Shaping a minibinder for the ribonuclease VapC

The surface that this binder covers on VapC, a ribonuclease from Streptosporangiaceae, includes a loop near the N-terminus rich in proline and arginine, a hydrophobic patch where a helix runs into another loop, and several charged side chains. The binder is a helical protein of 90 residues. Every structure here is a computer prediction, and every outcome is calculated from the modelled interface rather than measured.

Target sequence: MNSRTPRTPYLFDVSVLTEIARGDADLIRLVQRWDADHQPMVLPALAMTGASLDARTAEADDLLGGLDLFDRVEIAPLAGADQALALATIMARTGLEAPDAHVAAIADAAVLPILTLDRAKWEEASRAVEEPFHIREIDDSPGE

Starting binder sequence: MSRVERLVDAYDEAYLALLRERYGSGEDVDYGEVVAPAREVVEDLSPEEVYRVGDEAIEIMAEANGWDDAEKRFRRRALRKVLDELLAER

The predicted pose of the binder on its target:
Amino acid sequence: MNSRTPRTPYLFDVSVLTEIARGDADLIRLVQRWDADHQPMVLPALAMTGASLDARTAEADDLLGGLDLFDRVEIAPLAGADQALALATIMARTGLEAPDAHVAAIADAAVLPILTLDRAKWEEASRAVEEPFHIREIDDSPGE
Amino acid sequence: MSRVERLVDAYDEAYLALLRERYGSGEDVDYGEVVAPAREVVEDLSPEEVYRVGDEAIEIMAEANGWDDAEKRFRRRALRKVLDELLAER
Repeated sequence: MNSRTPRTPYLFDVSVLTEIARGDADLIRLVQRWDADHQPMVLPALAMTGASLDARTAEADDLLGGLDLFDRVEIAPLAGADQALALATIMARTGLEAPDAHVAAIADAAVLPILTLDRAKWEEASRAVEEPFHIREIDDSPGE
Repeated sequence: MSRVERLVDAYDEAYLALLRERYGSGEDVDYGEVVAPAREVVEDLSPEEVYRVGDEAIEIMAEANGWDDAEKRFRRRALRKVLDELLAER
């Protein structure tokens, strides 16, 4: 029942944020639906940076900034020496660039599933860490 | 309501509060108040009993949600983040 289903936050990766920044209507509707359902969502600040650099338009930046207006969306900052050094450790261990590594650092530290369009990236990164990442790939199949 | 069921009810908010304190803004959450229900469930238990109650809570949630073994291991790690914090406070 509802009390037996935890509301673990969805941690958005760069691939998901990039497609939202590019105006993917299905993903935007999912975020709207999750917000209405009180589903927590965590967006790493450096992943937002990565998505902005991938999309490179003013419209993309407006869409990304608009995500912060949802009640259930929280932007996770890179704050303080401990988080900076944890990021460096993940980058060195996995070879990930900083935007992806920020996702990985939060997923590892907070034990969050990674919401992604790019399962293969996280399967490869999981080989470099002791505890494999928990991957939640977005299913883009037509509705059944 | 059983002790295990009380942990299932209290865990989710404690986990979210821990996450917000460590990785979010932290400004709108009084961690001590939010975690108190979970603390009360386990505060009189030995560490071994705490982990046993946690494992039972995972089994209840796994059955209710149809989790496979990988999901159960992941969810147990997440629950144990809260339990480890509660034990460290002692």

Each trial alters the best design so far and is compared with it. Substitutions are carried forward only when they improve on it.

What happens when the starting binder takes E5D, R22L, A64G and A78S together? The set is expected to reduce affinity sharply. Binder D5 keeps the salt bridge to target R4, but position 22 loses its backbone hydrogen bond to target Q83. G64 no longer rests against target R4, and S78 only grazes target V111. Thinner packing may be the cause, though no single substitution can be blamed.

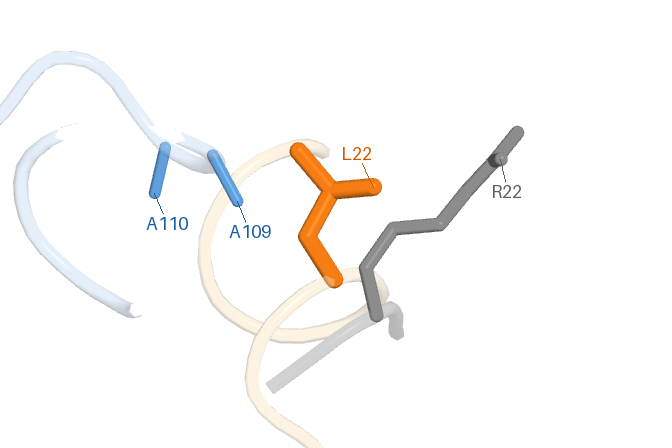
R22L is shown with target A109 and A110, with the old side chain in gray, the new one in orange and the target's residues in blue. Here and below, any dashes link polar atoms that lie close in one sampled model; the discussion ignores those that don't recur across predictions.

How does the binder fare with Y23F, A70L, E71R and A78F? By the model, it is far less likely to bind. No reliable bound arrangement emerges, so only the old contacts offer clues. Binder E71 pairs with target R136, which an arginine could repel, and binder A78 sits against target V111, where a phenyl ring may not fit. The four effects cannot be separated.

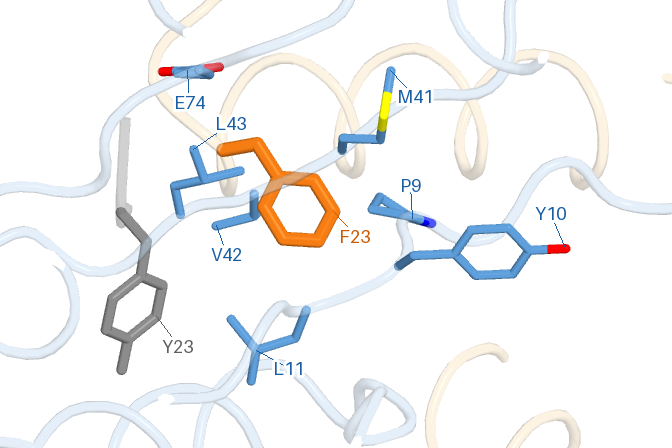
Y23F is shown on the variant overlaid on the earlier design's pose, with target P9, Y10, L11, V42 and E74.

What does S25T do in the loop after the binder's first helix? It is expected to reduce affinity. Serine's backbone hydrogen bond to target E74 gives way to threonine packing against target E74 and I75. The branched side chain may favor a loop shape less suited to that bond.

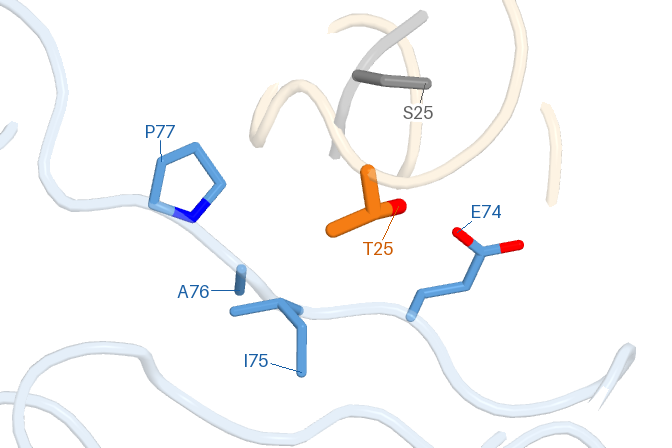
S25T is shown with target E74, I75, A76 and P77.

And G24H, next door? This variant is less likely to bind, by the model. Glycine lightly touches target E74 and P77, whereas histidine brushes only E74, and binder S25 loses its backbone bond to that glutamate. The loop may rely on glycine's conformational freedom.

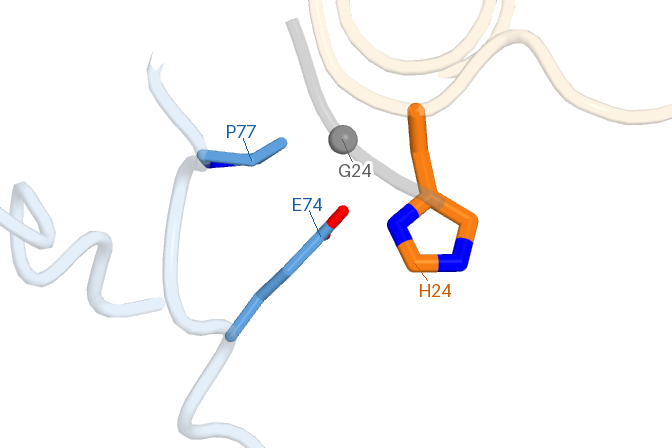
G24H is shown with target E74 and P77.

Does R75M, in the binder's fourth helix, make a difference? Predicted affinity stays about the same. Arginine hydrogen bonds to target T8 but lies near the like charge of target R136. Methionine gives up both interactions and leans on target P6, while the binder's first helix loses some packing. These changes may cancel out.

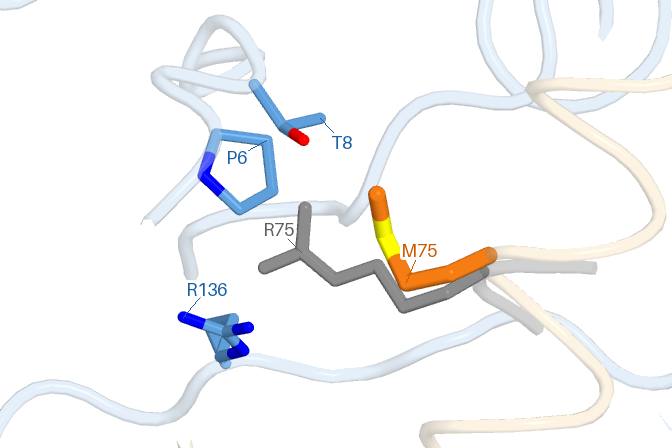
R75M is shown with target P6, T8 and R136.

What follows from M61E in the third helix? The substitution is expected to reduce affinity greatly. Methionine lies against target P6, and with glutamate the model cannot place the binder with confidence. A carboxylate beside a proline ring would probably shed water without gaining a polar partner.

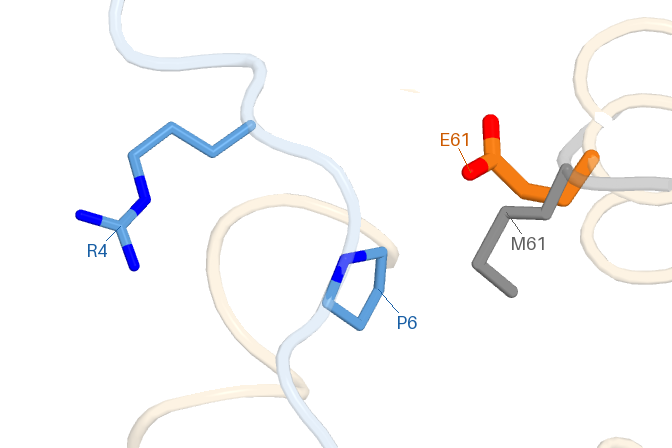
M61E is shown with target R4 and P6.

How do D9S, L16A, R75E and K81A act together? They leave the binder much less likely to bind, by the model, and its position becomes uncertain. The alanines trim side chains that pack in the starting design: binder L16 against target P9 and P40, and binder K81 against target V111. Those losses are plausible causes, but the other two substitutions may contribute.

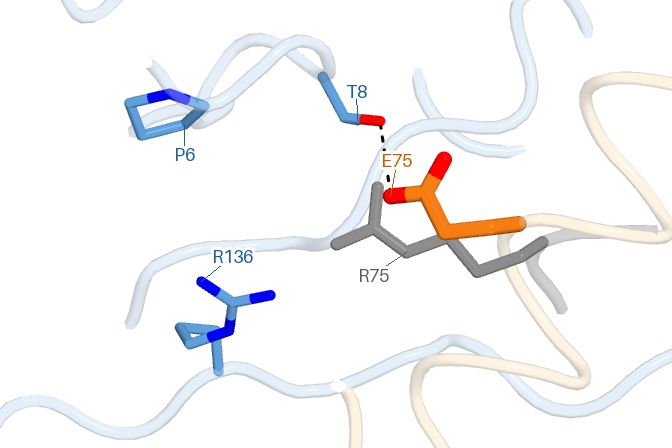
R75E is shown with target P6, T8 and R136.

What about R75H on its own? It is expected to enhance affinity and is carried forward. Histidine only skims target P6 and T8, giving up the hydrogen bond to T8 and the like-charge encounter with target R136. Binder E71 trades its polar bonds to target H134 and R136 for packing against H134. Relief of repulsion may help, but methionine also removes the charge without any gain, so the contacts do not fully explain this result.

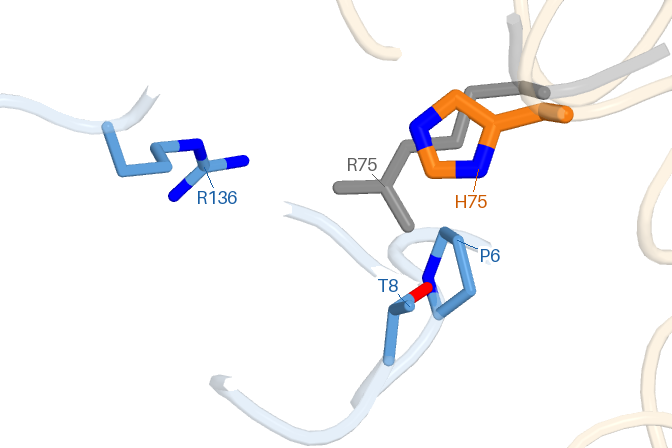
R75H is shown with target P6, T8 and R136.

What is the effect of Y15H in the first helix? The model finds this variant more likely to bind, and it becomes the best design so far. Histidine preserves tyrosine's hydrogen bonds to the backbone of target A110 and V111, though it loses packing with target P9 and L112. Meanwhile binder F74 meets target T8, and binder H75 settles against target P6. The smaller ring may let the fourth helix sit closer.

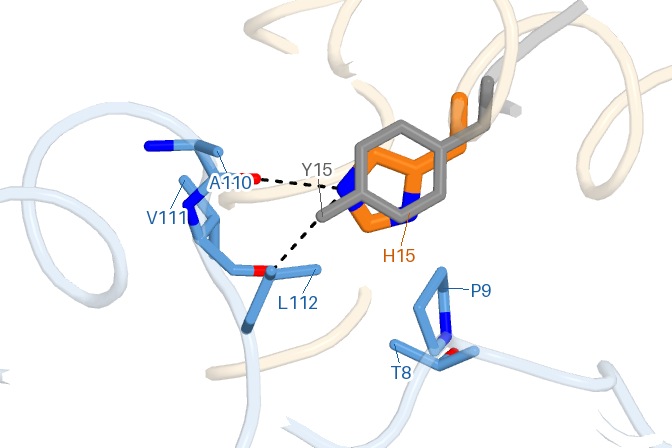
Y15H is shown with target T8, P9, A110, V111 and L112.

How does Y23F behave as a single substitution? It is expected to enhance affinity and joins H15 and H75. Tyrosine lies against target A109 and A110, whereas phenylalanine nestles among target Q83, H102, A105, I106 and A109. Binder G24 also gains a backbone hydrogen bond to target Q83. Losing the hydroxyl probably lets the ring enter a largely nonpolar pocket. Y23F also belongs to the set rejected in the second trial, so a poor combination can contain a useful change.

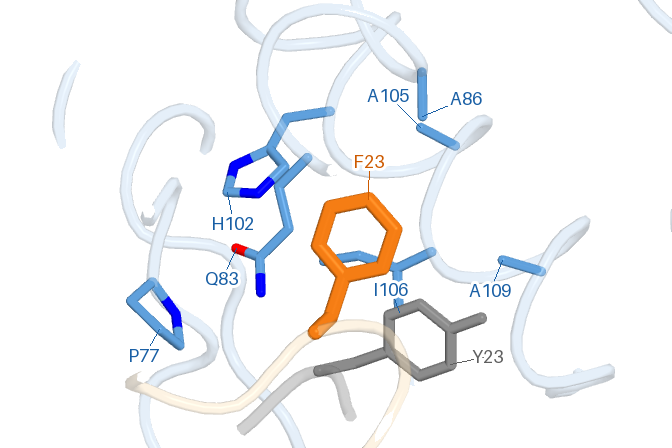
Y23F is shown with target Q83, H102, A105, I106 and A109.

What comes of F74S in the fourth helix? Binding becomes far less likely, by the model. Phenylalanine spans target V111, L112, P113 and H134. Serine keeps contact with V111 and hydrogen bonds to H134, but the binder shifts and its Y11 and D12 leave target P6. A small polar group apparently cannot replace the ring's broad coverage.

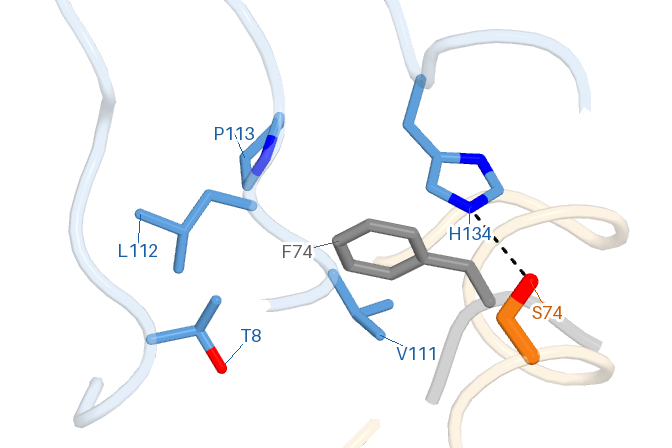
F74S is shown with target T8, V111, L112, P113 and H134.

How does the design respond to N65D in the third helix? A large drop in affinity is predicted. Asparagine hydrogen bonds to target T5 and the backbone of target R4, while aspartate holds no lasting contact. The two are similar in shape, but only asparagine's side chain can donate a hydrogen bond, which this target loop seems to need.

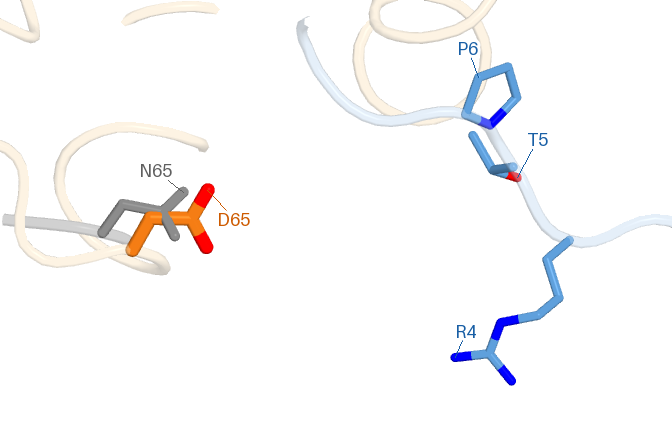
N65D is shown with target R4, T5 and P6.

What does M61E do now that H15, F23 and H75 are in place? Again it is expected to reduce affinity steeply, with no dependable placement of the binder. Here methionine makes only glancing contact with target R4 and P6, which suggests that introducing the charge costs more than losing the packing.

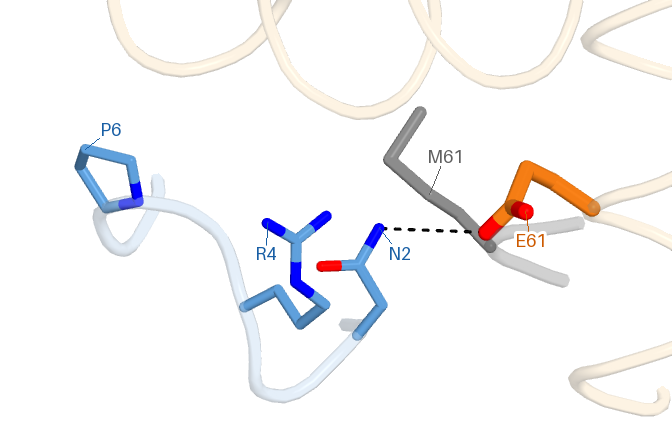
M61E is shown with target N2, R4 and P6.

Where does R77L leave the binder? It is about as likely to bind as before, by the model, so arginine stays. Leucine keeps the packing against target V111 and E131 but loses the salt bridge to E131. That bridge may add little, or a new hydrogen bond from binder K81 to the backbone of target D108 may compensate.

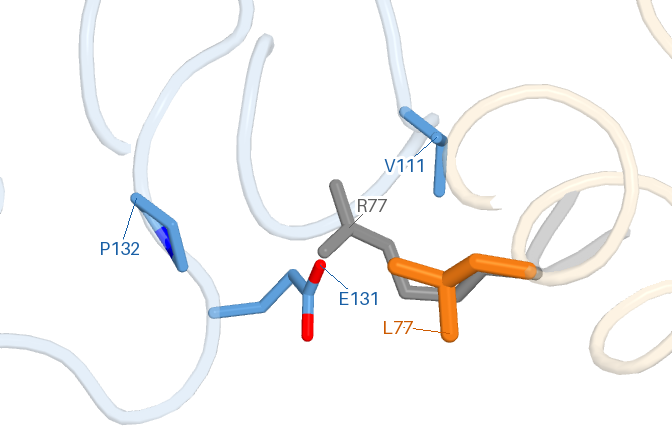
R77L is shown with target V111, E131 and P132.

And K81F, one helical turn along? Expected affinity is essentially unchanged, and lysine stays. Both side chains touch target V111, and phenylalanine adds target A110. However, binder H15 loses its bond to the target V111 backbone and its contact with target L112, which may offset the extra packing.

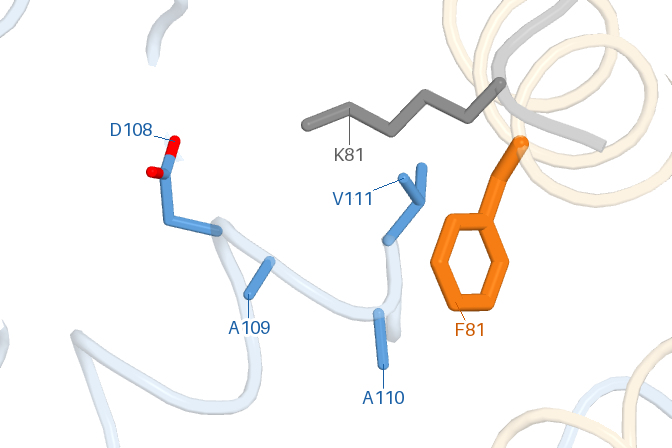
K81F is shown with target D108, A109, A110 and V111.

What results from combining E5K, F23H, I60V and A70I? The set is expected to reduce affinity severely, and it yields no trustworthy complex. Binder E5 and I60 both engage target R4, so lysine replaces a salt bridge with possible repulsion and valine offers less surface. Histidine is also more polar than the phenylalanine in the pocket. Any of these could contribute.

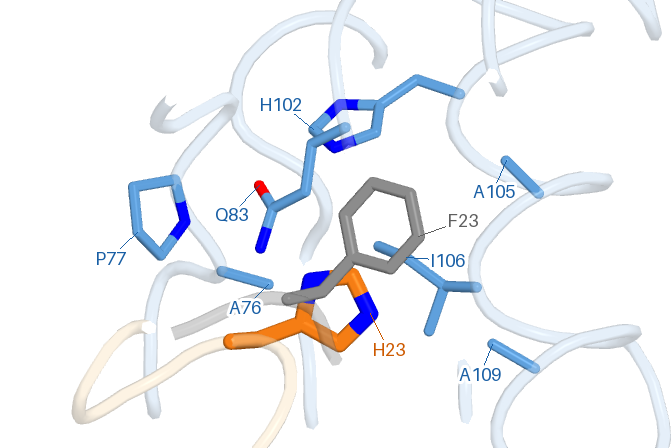
F23H is shown with target Q83, H102, A105, I106 and A109.

How do R20H, F23G, F74M and K81F fare as a group? By the model, the variant is much less likely to bind. Binder H20 loses the salt bridge to target E74, G23 vacates the pocket, and M74 loses target V111 and L112, while F81 still touches V111. The whole binder shifts. Removing both aromatic anchors is a likely cause, though this trial does not isolate it.

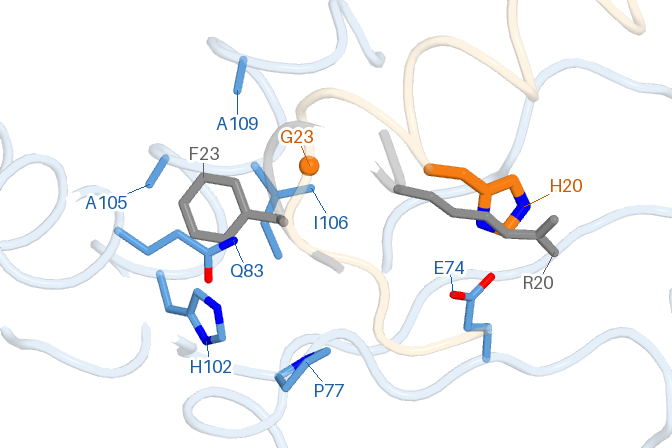
F23G and R20H are shown with target E74, Q83, H102, A105, I106 and A109.

What happens with V4A, R22K, I58V and E89R? Together they are expected to enhance affinity, and all four are kept. Only binder position 22 steadily contacts the target: lysine retains the backbone hydrogen bond to target Q83 and packs against target A109, where arginine bonds to the backbone. Binder R20 and M61 gain packing with target E74 and P6, respectively. The contacts do not reveal which substitution is responsible.

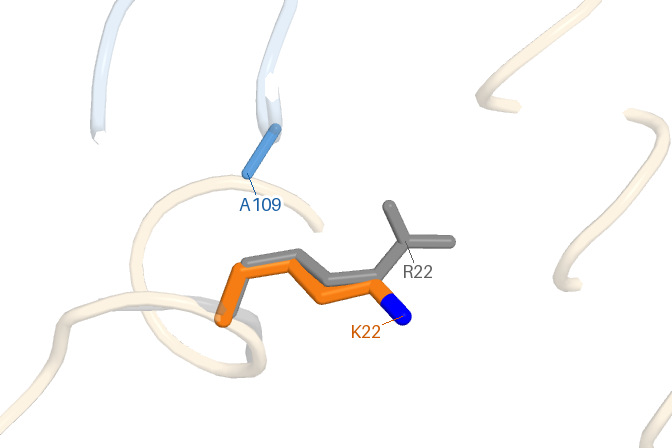
R22K is shown with target A109.

The best design overall carries V4A, Y15H, R22K, Y23F, I58V, R75H and E89R. By the model, it is far more likely to bind than the starting design, and its interface is predicted with confidence.

Final binder sequence: MSRAERLVDAYDEAHLALLREKFGSGEDVDYGEVVAPAREVVEDLSPEEVYRVGDEAVEIMAEANGWDDAEKRFHRRALRKVLDELLARR

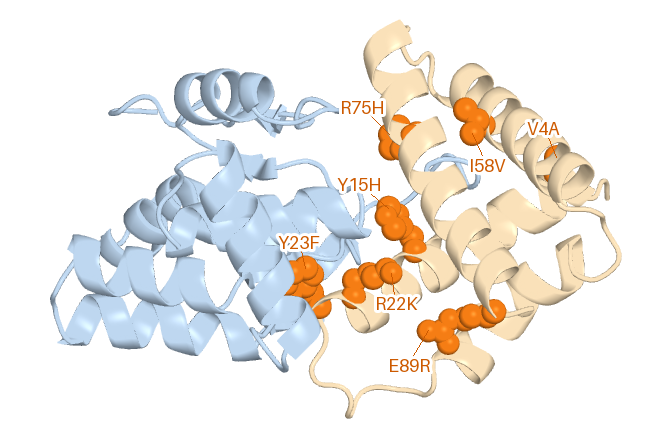
The whole final complex is shown with the target in pale blue, the binder in pale orange and the side chains that differ from the start as orange spheres.

Against this target, the predictions favor two phenylalanine anchors: binder F23 in the pocket around target H102, A105 and I106, and binder F74 across target V111, L112, P113 and H134. They favor histidine at binder position 15, bonding to the backbone of target A110 and V111, and histidine over arginine or methionine at position 75. The target's N-terminal loop is best met by a hydrogen bond donor at binder position 65 and a nonpolar side chain at 61. Salt bridges from binder E5 and R20 to target R4 and E74 persist in the final design, though neither is tested alone, while binder positions 77 and 81 tolerate hydrophobic replacements. The predictions argue against acidic residues at binder positions 61 and 65, a small polar residue at 74, and added bulk at loop positions 24 and 25.